# Fitting a minibinder to a helical face of SlyX

A long helix offers a binder no deep pocket. Its nonpolar side chains form a narrow strip bordered by amides and charges, so a partner must cover the strip while leaving the polar groups satisfied by water or hydrogen bonds. Here that surface belongs to the protein SlyX homolog from Parvibaculum, and the partner is a minibinder of 69 residues with two helices. All structures and binding outcomes below come from computational prediction, and none has been measured.

Target sequence: MSGNGKEIPADAETRIANLEIRLSHQDRTVEELNETIIRQWHEIDVLKRKLGLLQERMESVERDNSKPAGHEPPPPHY

Starting binder: SILREALDSIAAASRLLGQARHIAETTGSDDVRRKSLDVMDALRELIGLAEDVASRAEEARRLARRNNN

Backbone model:
Amino acid sequence: MSGNGKEIPADAETRIANLEIRLSHQDRTVEELNETIIRQWHEIDVLKRKLGLLQERMESVERDNSKPAGHEPPPPHY
Amino acid sequence: SILREALDSIAAASRLLGQARHIAETTGSDDVRRKSLDVMDALRELIGLAEDVASRAEEARRLARRNNN
């Protein structure tokens, strides 16, 4: 492999190729991480909705259990 | 249980956010950074809900034990 001044030997080409491979791996890693983040956000959103509904149900039960016999509570749930 | 599922998801998200922070800092990716902030906000809300539900469940169990004794 001859070039200008013969200062680009095969090991320099190998080093450049290795750098290009490392950059490609880094790009792929960022892409995979983005996909994983989106999935995690969705899972969190689903769990927030489920816990929110449970929280509302527990609040309703707590209000009913705090009623004196024969006494009407404030109307937070109808 | 839904609380166990929430705790598992919180742990997974915490590990993911650590990885995402490192990658965003080393690569300069604004996309990873922005998505990480969205996950962090959602995670804070999930933790708060999980803590409140757990607290209410513990109080309910405490009252039930007292009433049964």

Every mutation is in the binder. Each mutant is made from, and compared with, the best design so far, called the baseline.

## The first helix and its neighbors

Problem: What happens when E5H and L16Y put two aromatic rings on the first helix?

Solution: The mutant is predicted to bind more weakly, and the baseline stays. Binder Leu16 originally rests against target Thr36, Ile37 and Gln40, while binder Glu5 only grazes target Leu47 and Lys50. The mutant cannot be placed reliably, so its contacts are unknown. Tyrosine may be too bulky for the leucine's place, but either mutation could be responsible.

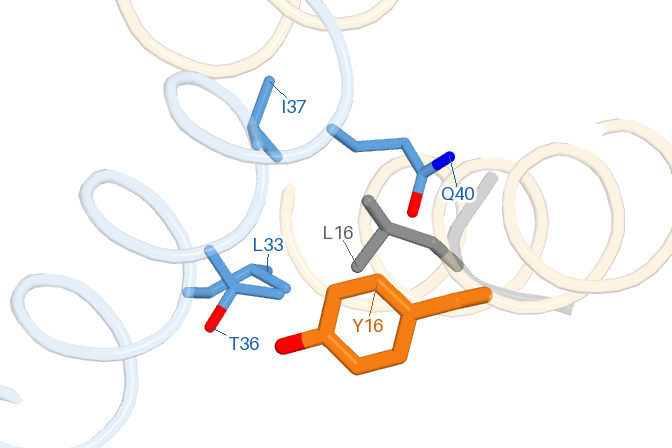
L16Y, with the mutant laid onto the earlier pose, shows the old side chain in gray, the new one in orange and target Leu33, Thr36, Ile37 and Gln40 in blue. These views use one predicted model apiece and draw its polar contacts as dashes; only those that persist from model to model count as bonds in the text.

Problem: Does it matter if E5A alone trims the glutamate to a methyl group?

Solution: Predicted binding is about the same, and the mutation is not kept. Binder Ala5 still brushes target Leu47 but no longer reaches Lys50, and binder Thr27, in the loop, loses contact with target Gln26. The glutamate seems to contribute little in this pose.

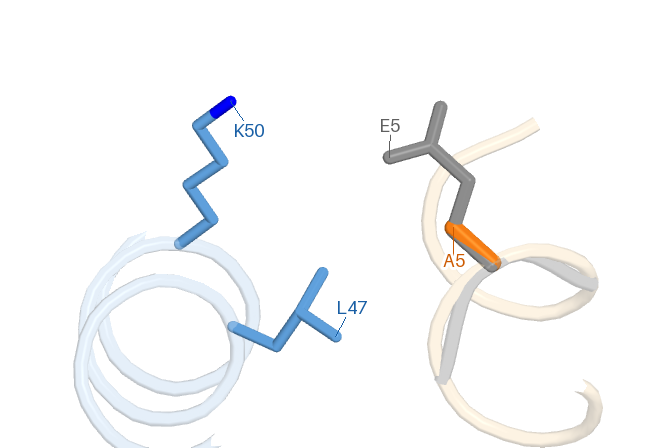
E5A is shown beside target Leu47 and Lys50.

Problem: L16I moves a branch closer to the backbone, and D31N removes a charge early in the second helix. How does the pair fare?

Solution: It comes out behind in the prediction and is dropped. In the baseline, binder Leu16 covers the patch around target Ile37, and binder Asp31 hydrogen-bonds to target Asn34. No dependable pose shows what replaces these contacts. Isoleucine may fit less well, or the neutral amide may be a weaker hydrogen-bond acceptor.

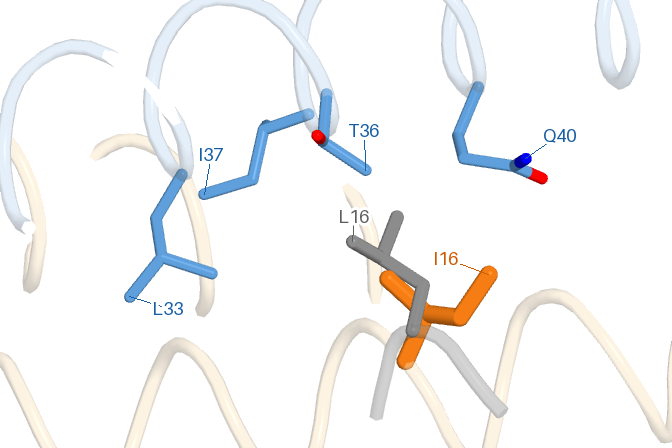
L16I appears with target Leu33, Thr36, Ile37 and Gln40.

Problem: What about I23L and D31K, on either side of the loop?

Solution: The calculation disfavors this mutant, so the baseline stands. Binder Ile23 normally lies against target Leu33, but the mutant's placement is uncertain. Lysine's side chain cannot accept a hydrogen bond from target Asn34 as binder Asp31 can. Both mutants lacking that aspartate fall behind, which suggests it matters, although neither changes it alone.

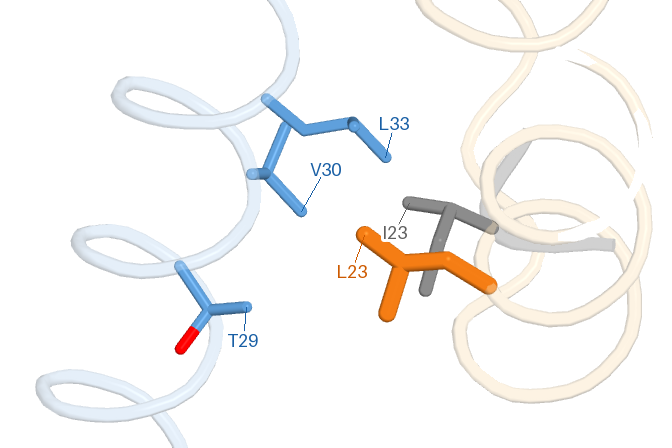
I23L is drawn near target Thr29, Val30 and Leu33.

Problem: How does the first helix respond to L16P on its own?

Solution: The result is a poorer predicted binder and is set aside. No trustworthy arrangement emerges on the target. Proline lacks the backbone NH needed for a helical hydrogen bond, and it lacks leucine's reach toward target Thr36, Ile37 and Gln40. Either loss could explain the outcome.

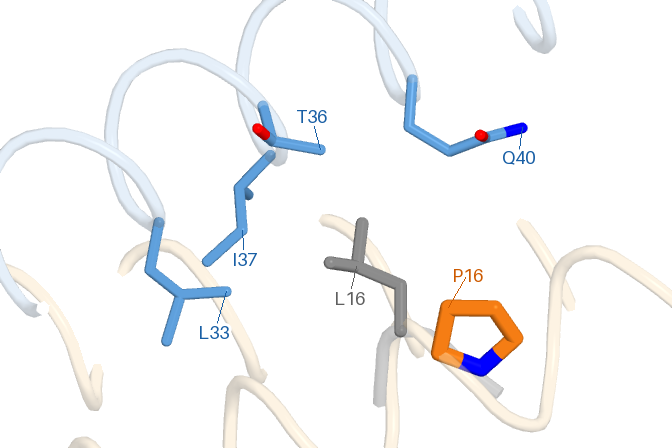
L16P, laid onto the earlier pose, is shown with target Leu33, Thr36, Ile37 and Gln40.

Problem: Suppose E5K reverses a charge while V53A shortens a side chain on the second helix. What follows?

Solution: Predicted binding is weaker, and neither mutation is retained. Binder Val53 originally nestles among target Leu51, Leu54 and Gln55, and alanine would cover less of that surface. Binder Lys5 might also repel target Lys50. With paired mutations and no reliable pose, both ideas remain guesses.

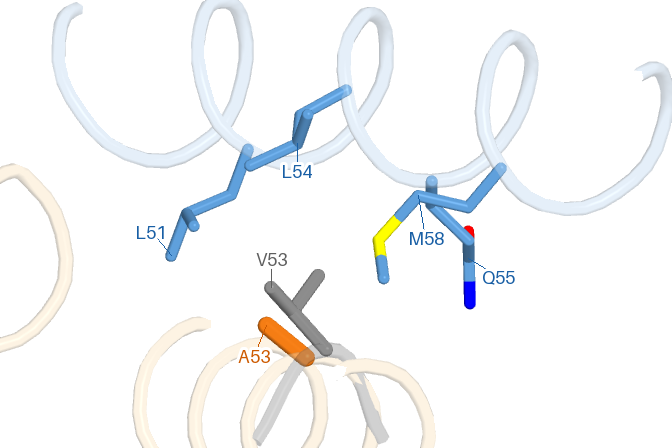
V53A, overlaid on the earlier pose, appears with target Leu51, Leu54, Gln55 and Met58.

## The middle of the target helix and its leucine patch

Problem: S9N exchanges a hydroxyl on the first helix for a longer amide. Which way does the prediction move?

Solution: This mutant is predicted to bind more tightly and becomes the baseline. Binder Ser9 hydrogen-bonds to target Gln40, partly through the backbone. Asn9 loses the backbone bond but still bonds to Gln40, adds a hydrogen bond to target Glu43 and leans on target Leu47. The amide's reach, and its ability to both donate and accept, probably suit this polar border.

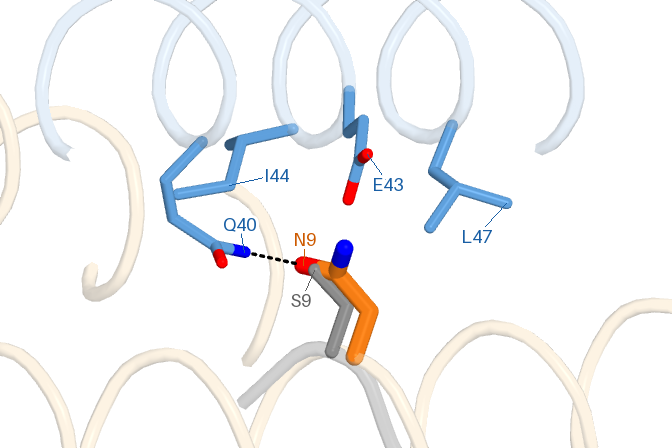
S9N is shown among target Gln40, Glu43, Ile44 and Leu47.

Problem: With Asn9 in place, what does D52N do by removing a negative charge from the second helix?

Solution: It is disfavored by the calculation, so Asp52 stays. Binder Asp52 hydrogen-bonds to target Gln55 but lies near the like charge of target Glu59, so neutralizing it might seem helpful. Yet the mutant has no well-defined placement. Perhaps the carboxylate's hydrogen bond outweighs the repulsion, though the contacts cannot settle this.

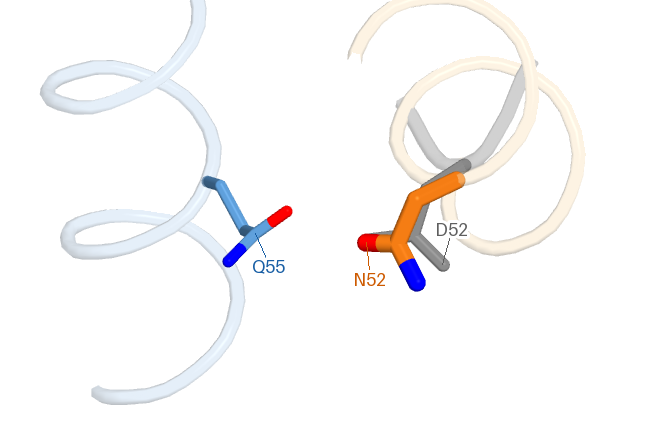
D52N is drawn beside target Gln55.

Problem: What does V53P do one residue further along?

Solution: It comes out about level in the prediction and is not adopted. The binder takes a different pose, in which Pro53 makes no consistent target contact, whereas Val53 meets target Leu51, Leu54 and Gln55. The contacts do not explain the tie, and it does not show that proline suits the original pose.

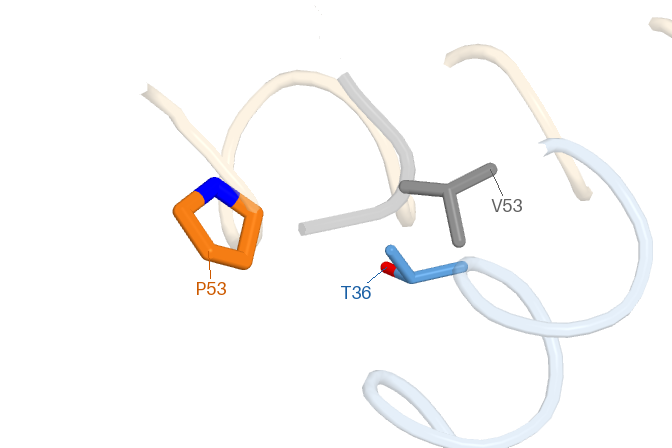
V53P is shown with target Thr36, the old binder laid onto the new pose.

Problem: N9I makes a polar position on the first helix nonpolar, and L49E does the reverse on the second. What is the net effect?

Solution: The mutant is a far better predicted binder, and both mutations enter the baseline. Binder Ile9 gives up the hydrogen bonds to target Gln40 and Glu43 and settles against target Lys50 and Leu51. Binder Leu49 had covered target Lys48 and Leu51, whereas Glu49 only skims Leu51 and Gln55.

The pose shifts as well. Binder Ile2 moves from target Lys50 and Leu51 to Leu54, Arg57 and Met58, and binder Ala13 leaves target Gln40. Binder Leu16 now meets target Glu43, and binder Glu5 forms a salt bridge with target Arg57. Isoleucine plausibly favors this alignment by burying itself against leucine and the hydrocarbon stem of lysine, while glutamate can stay in water at the edge. Neither mutation is tested alone, so the credit belongs to the pair.

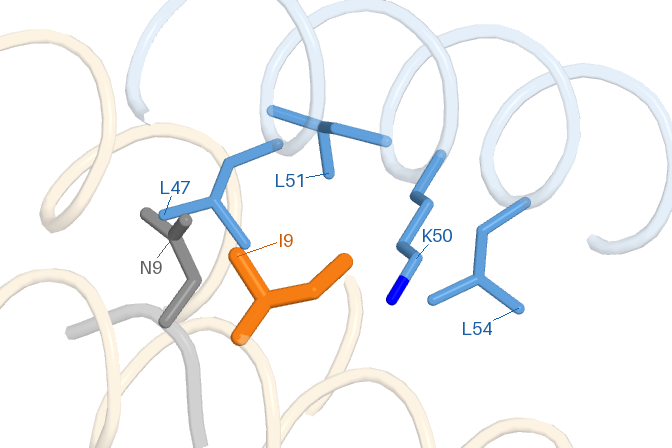
N9I appears with target Leu47, Lys50, Leu51 and Leu54, the old binder laid onto the new pose.

## The ends and flanks of the interface

Problem: How do L46I and R56W, an isomer swap and a large ring on the second helix, compare with this baseline?

Solution: The calculation has no clear preference, and the baseline stays. Binder Leu46 contacts target Leu47, Lys48 and Leu51, while Ile46 retains only Lys48. Binder Trp56 keeps target Met58, lies against Val61 and Glu62, and replaces arginine's salt bridge to Glu62 with a hydrogen bond. Binder Ala42 and Glu49 gain contacts, while binder Ile2 loses target Met58. Gains and losses may cancel.

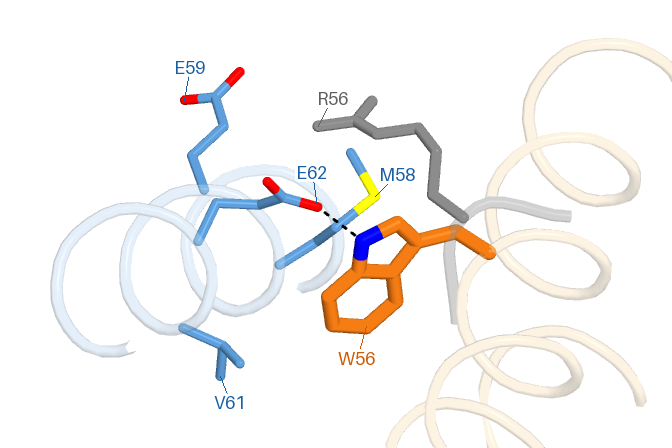
R56W is drawn with target Met58, Glu59, Val61 and Glu62.

Problem: V32I adds one carbon near the start of the second helix. Does it register?

Solution: Predicted binding hardly changes, so valine remains. Binder Val32 touches target Leu33, and Ile32 also reaches target Val30, Asn34 and Ile37. The broader contact brings no evident advantage, for reasons the structure leaves open.

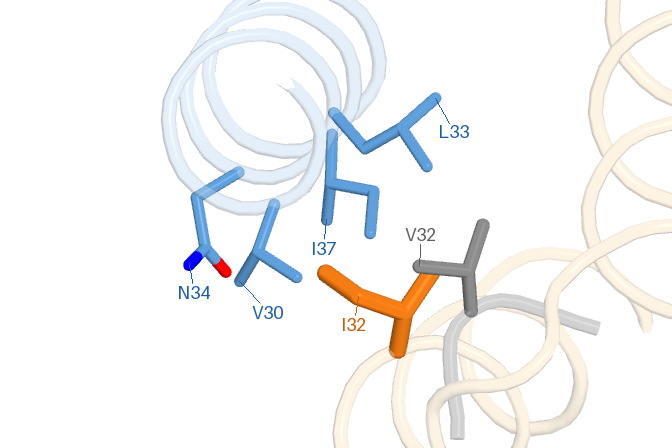
V32I is shown against target Val30, Leu33, Asn34 and Ile37.

Problem: What comes of adding a hydroxyl to the first helix through A20S?

Solution: The mutant is a comparable predicted binder and is not carried forward. Binder Ala20 scarcely reaches target Gln40, whereas Ser20 hydrogen-bonds to it. Such a bond may only repay the cost of taking both groups from water.

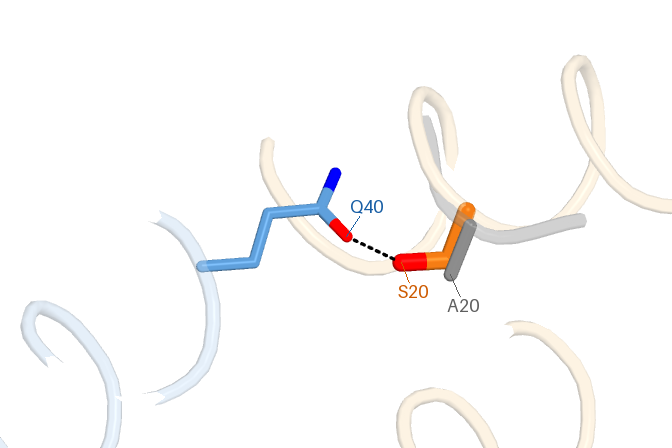
A20S appears next to target Gln40.

Problem: What if I9L and L16I exchange the two isomers along the first helix?

Solution: The prediction is roughly a tie, leaving the baseline in place. Binder Leu9 keeps target Lys50 and Leu51 and adds Leu47, while binder Ile16 keeps target Glu43 and adds Gln40. Target Leu51 gains contact with binder Glu49 and loses binder Leu46. Nonpolar character seems to matter more here than branching. The earlier setback with L16I involves another baseline pose and the companion mutation D31N.

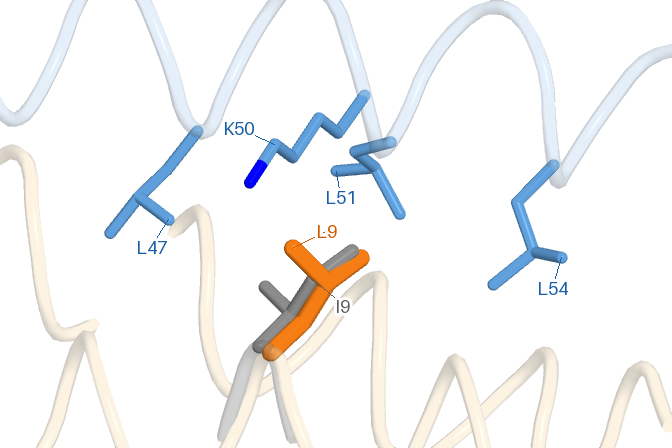
I9L is drawn among target Leu47, Lys50, Leu51 and Leu54.

Problem: How does L16I fare alongside the charge reversal R56E?

Solution: Predicted binding is again similar, and neither mutation is kept. Binder Ile16 once more adds target Gln40 to Glu43. Binder Glu56 still rests on target Met58, but the salt bridge to target Glu62 gives way to neighboring like charges, and binder Val53 loses Met58. The salt bridge may be worth little, perhaps because water screens it.

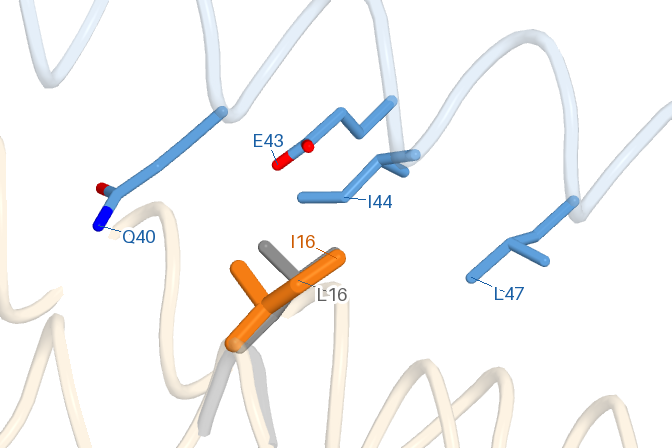
L16I is shown with target Gln40, Glu43, Ile44 and Leu47.

Problem: What happens when R56L alone makes that position nonpolar?

Solution: The mutant is predicted to bind about as tightly as the baseline, which stands. Binder Leu56 lies against target Met58 and Glu62 without a salt bridge, and binder Val53 again loses Met58. Every residue tried at position 56 touches Met58, suggesting that side-chain carbon there is enough, whatever the charge.

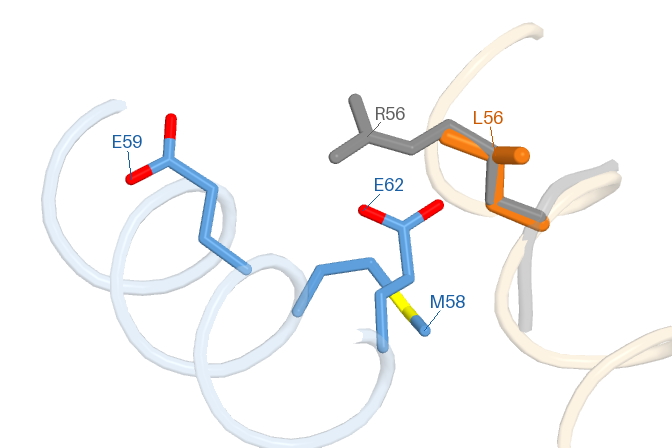
R56L appears beside target Met58, Glu59 and Glu62.

## The whole binding face

The best design overall is the mutant made with N9I and L49E, which differs from the start by S9I and L49E. It comes out far ahead of the start in the prediction, and its interface is modelled with confidence.

Final binder: SILREALDIIAAASRLLGQARHIAETTGSDDVRRKSLDVMDALRELIGEAEDVASRAEEARRLARRNNN

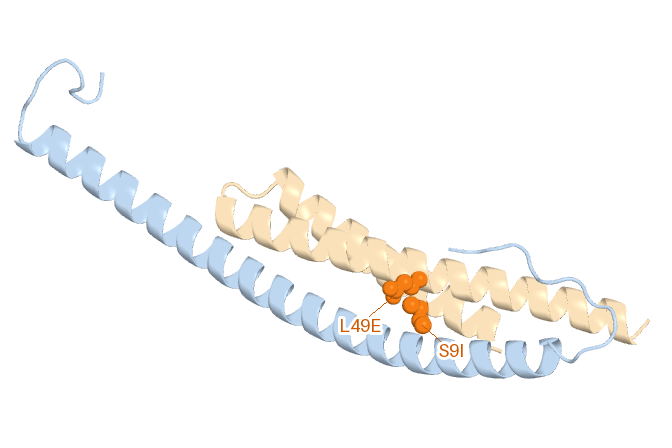
The final complex has the target in pale blue, the binder in pale orange and the side chains that differ from the start as orange spheres.

The predictions favor nonpolar cover along the target's strip. Binder Ile2, Ile9, Ala12, Leu46 and Val53 cover the run of target Leu47, Leu51, Leu54 and Met58. Binder Val39, Ala42 and Leu43 cover target Trp41 and Ile44, and binder Ile23 and Val32 meet target Leu33. At the borders, binder Glu5 pairs with target Arg57, and binder Lys35 hydrogen-bonds to target Asn34.

On the binder, the most favored combination is a branched nonpolar residue at position 9 with glutamate at 49. Position 16 accepts leucine or isoleucine in the final pose, and position 56 accepts charged, aliphatic or aromatic side chains. Extra contacts at 20 and 32 bring no clear predicted gain.

The calculations argue against proline at 16 and asparagine at 52. They also cast doubt on tyrosine at 16, alanine at 53 and replacing Asp31, though these appear only in paired mutations. All of these cautions come from before the pose shifts, so they are less certain for the final arrangement.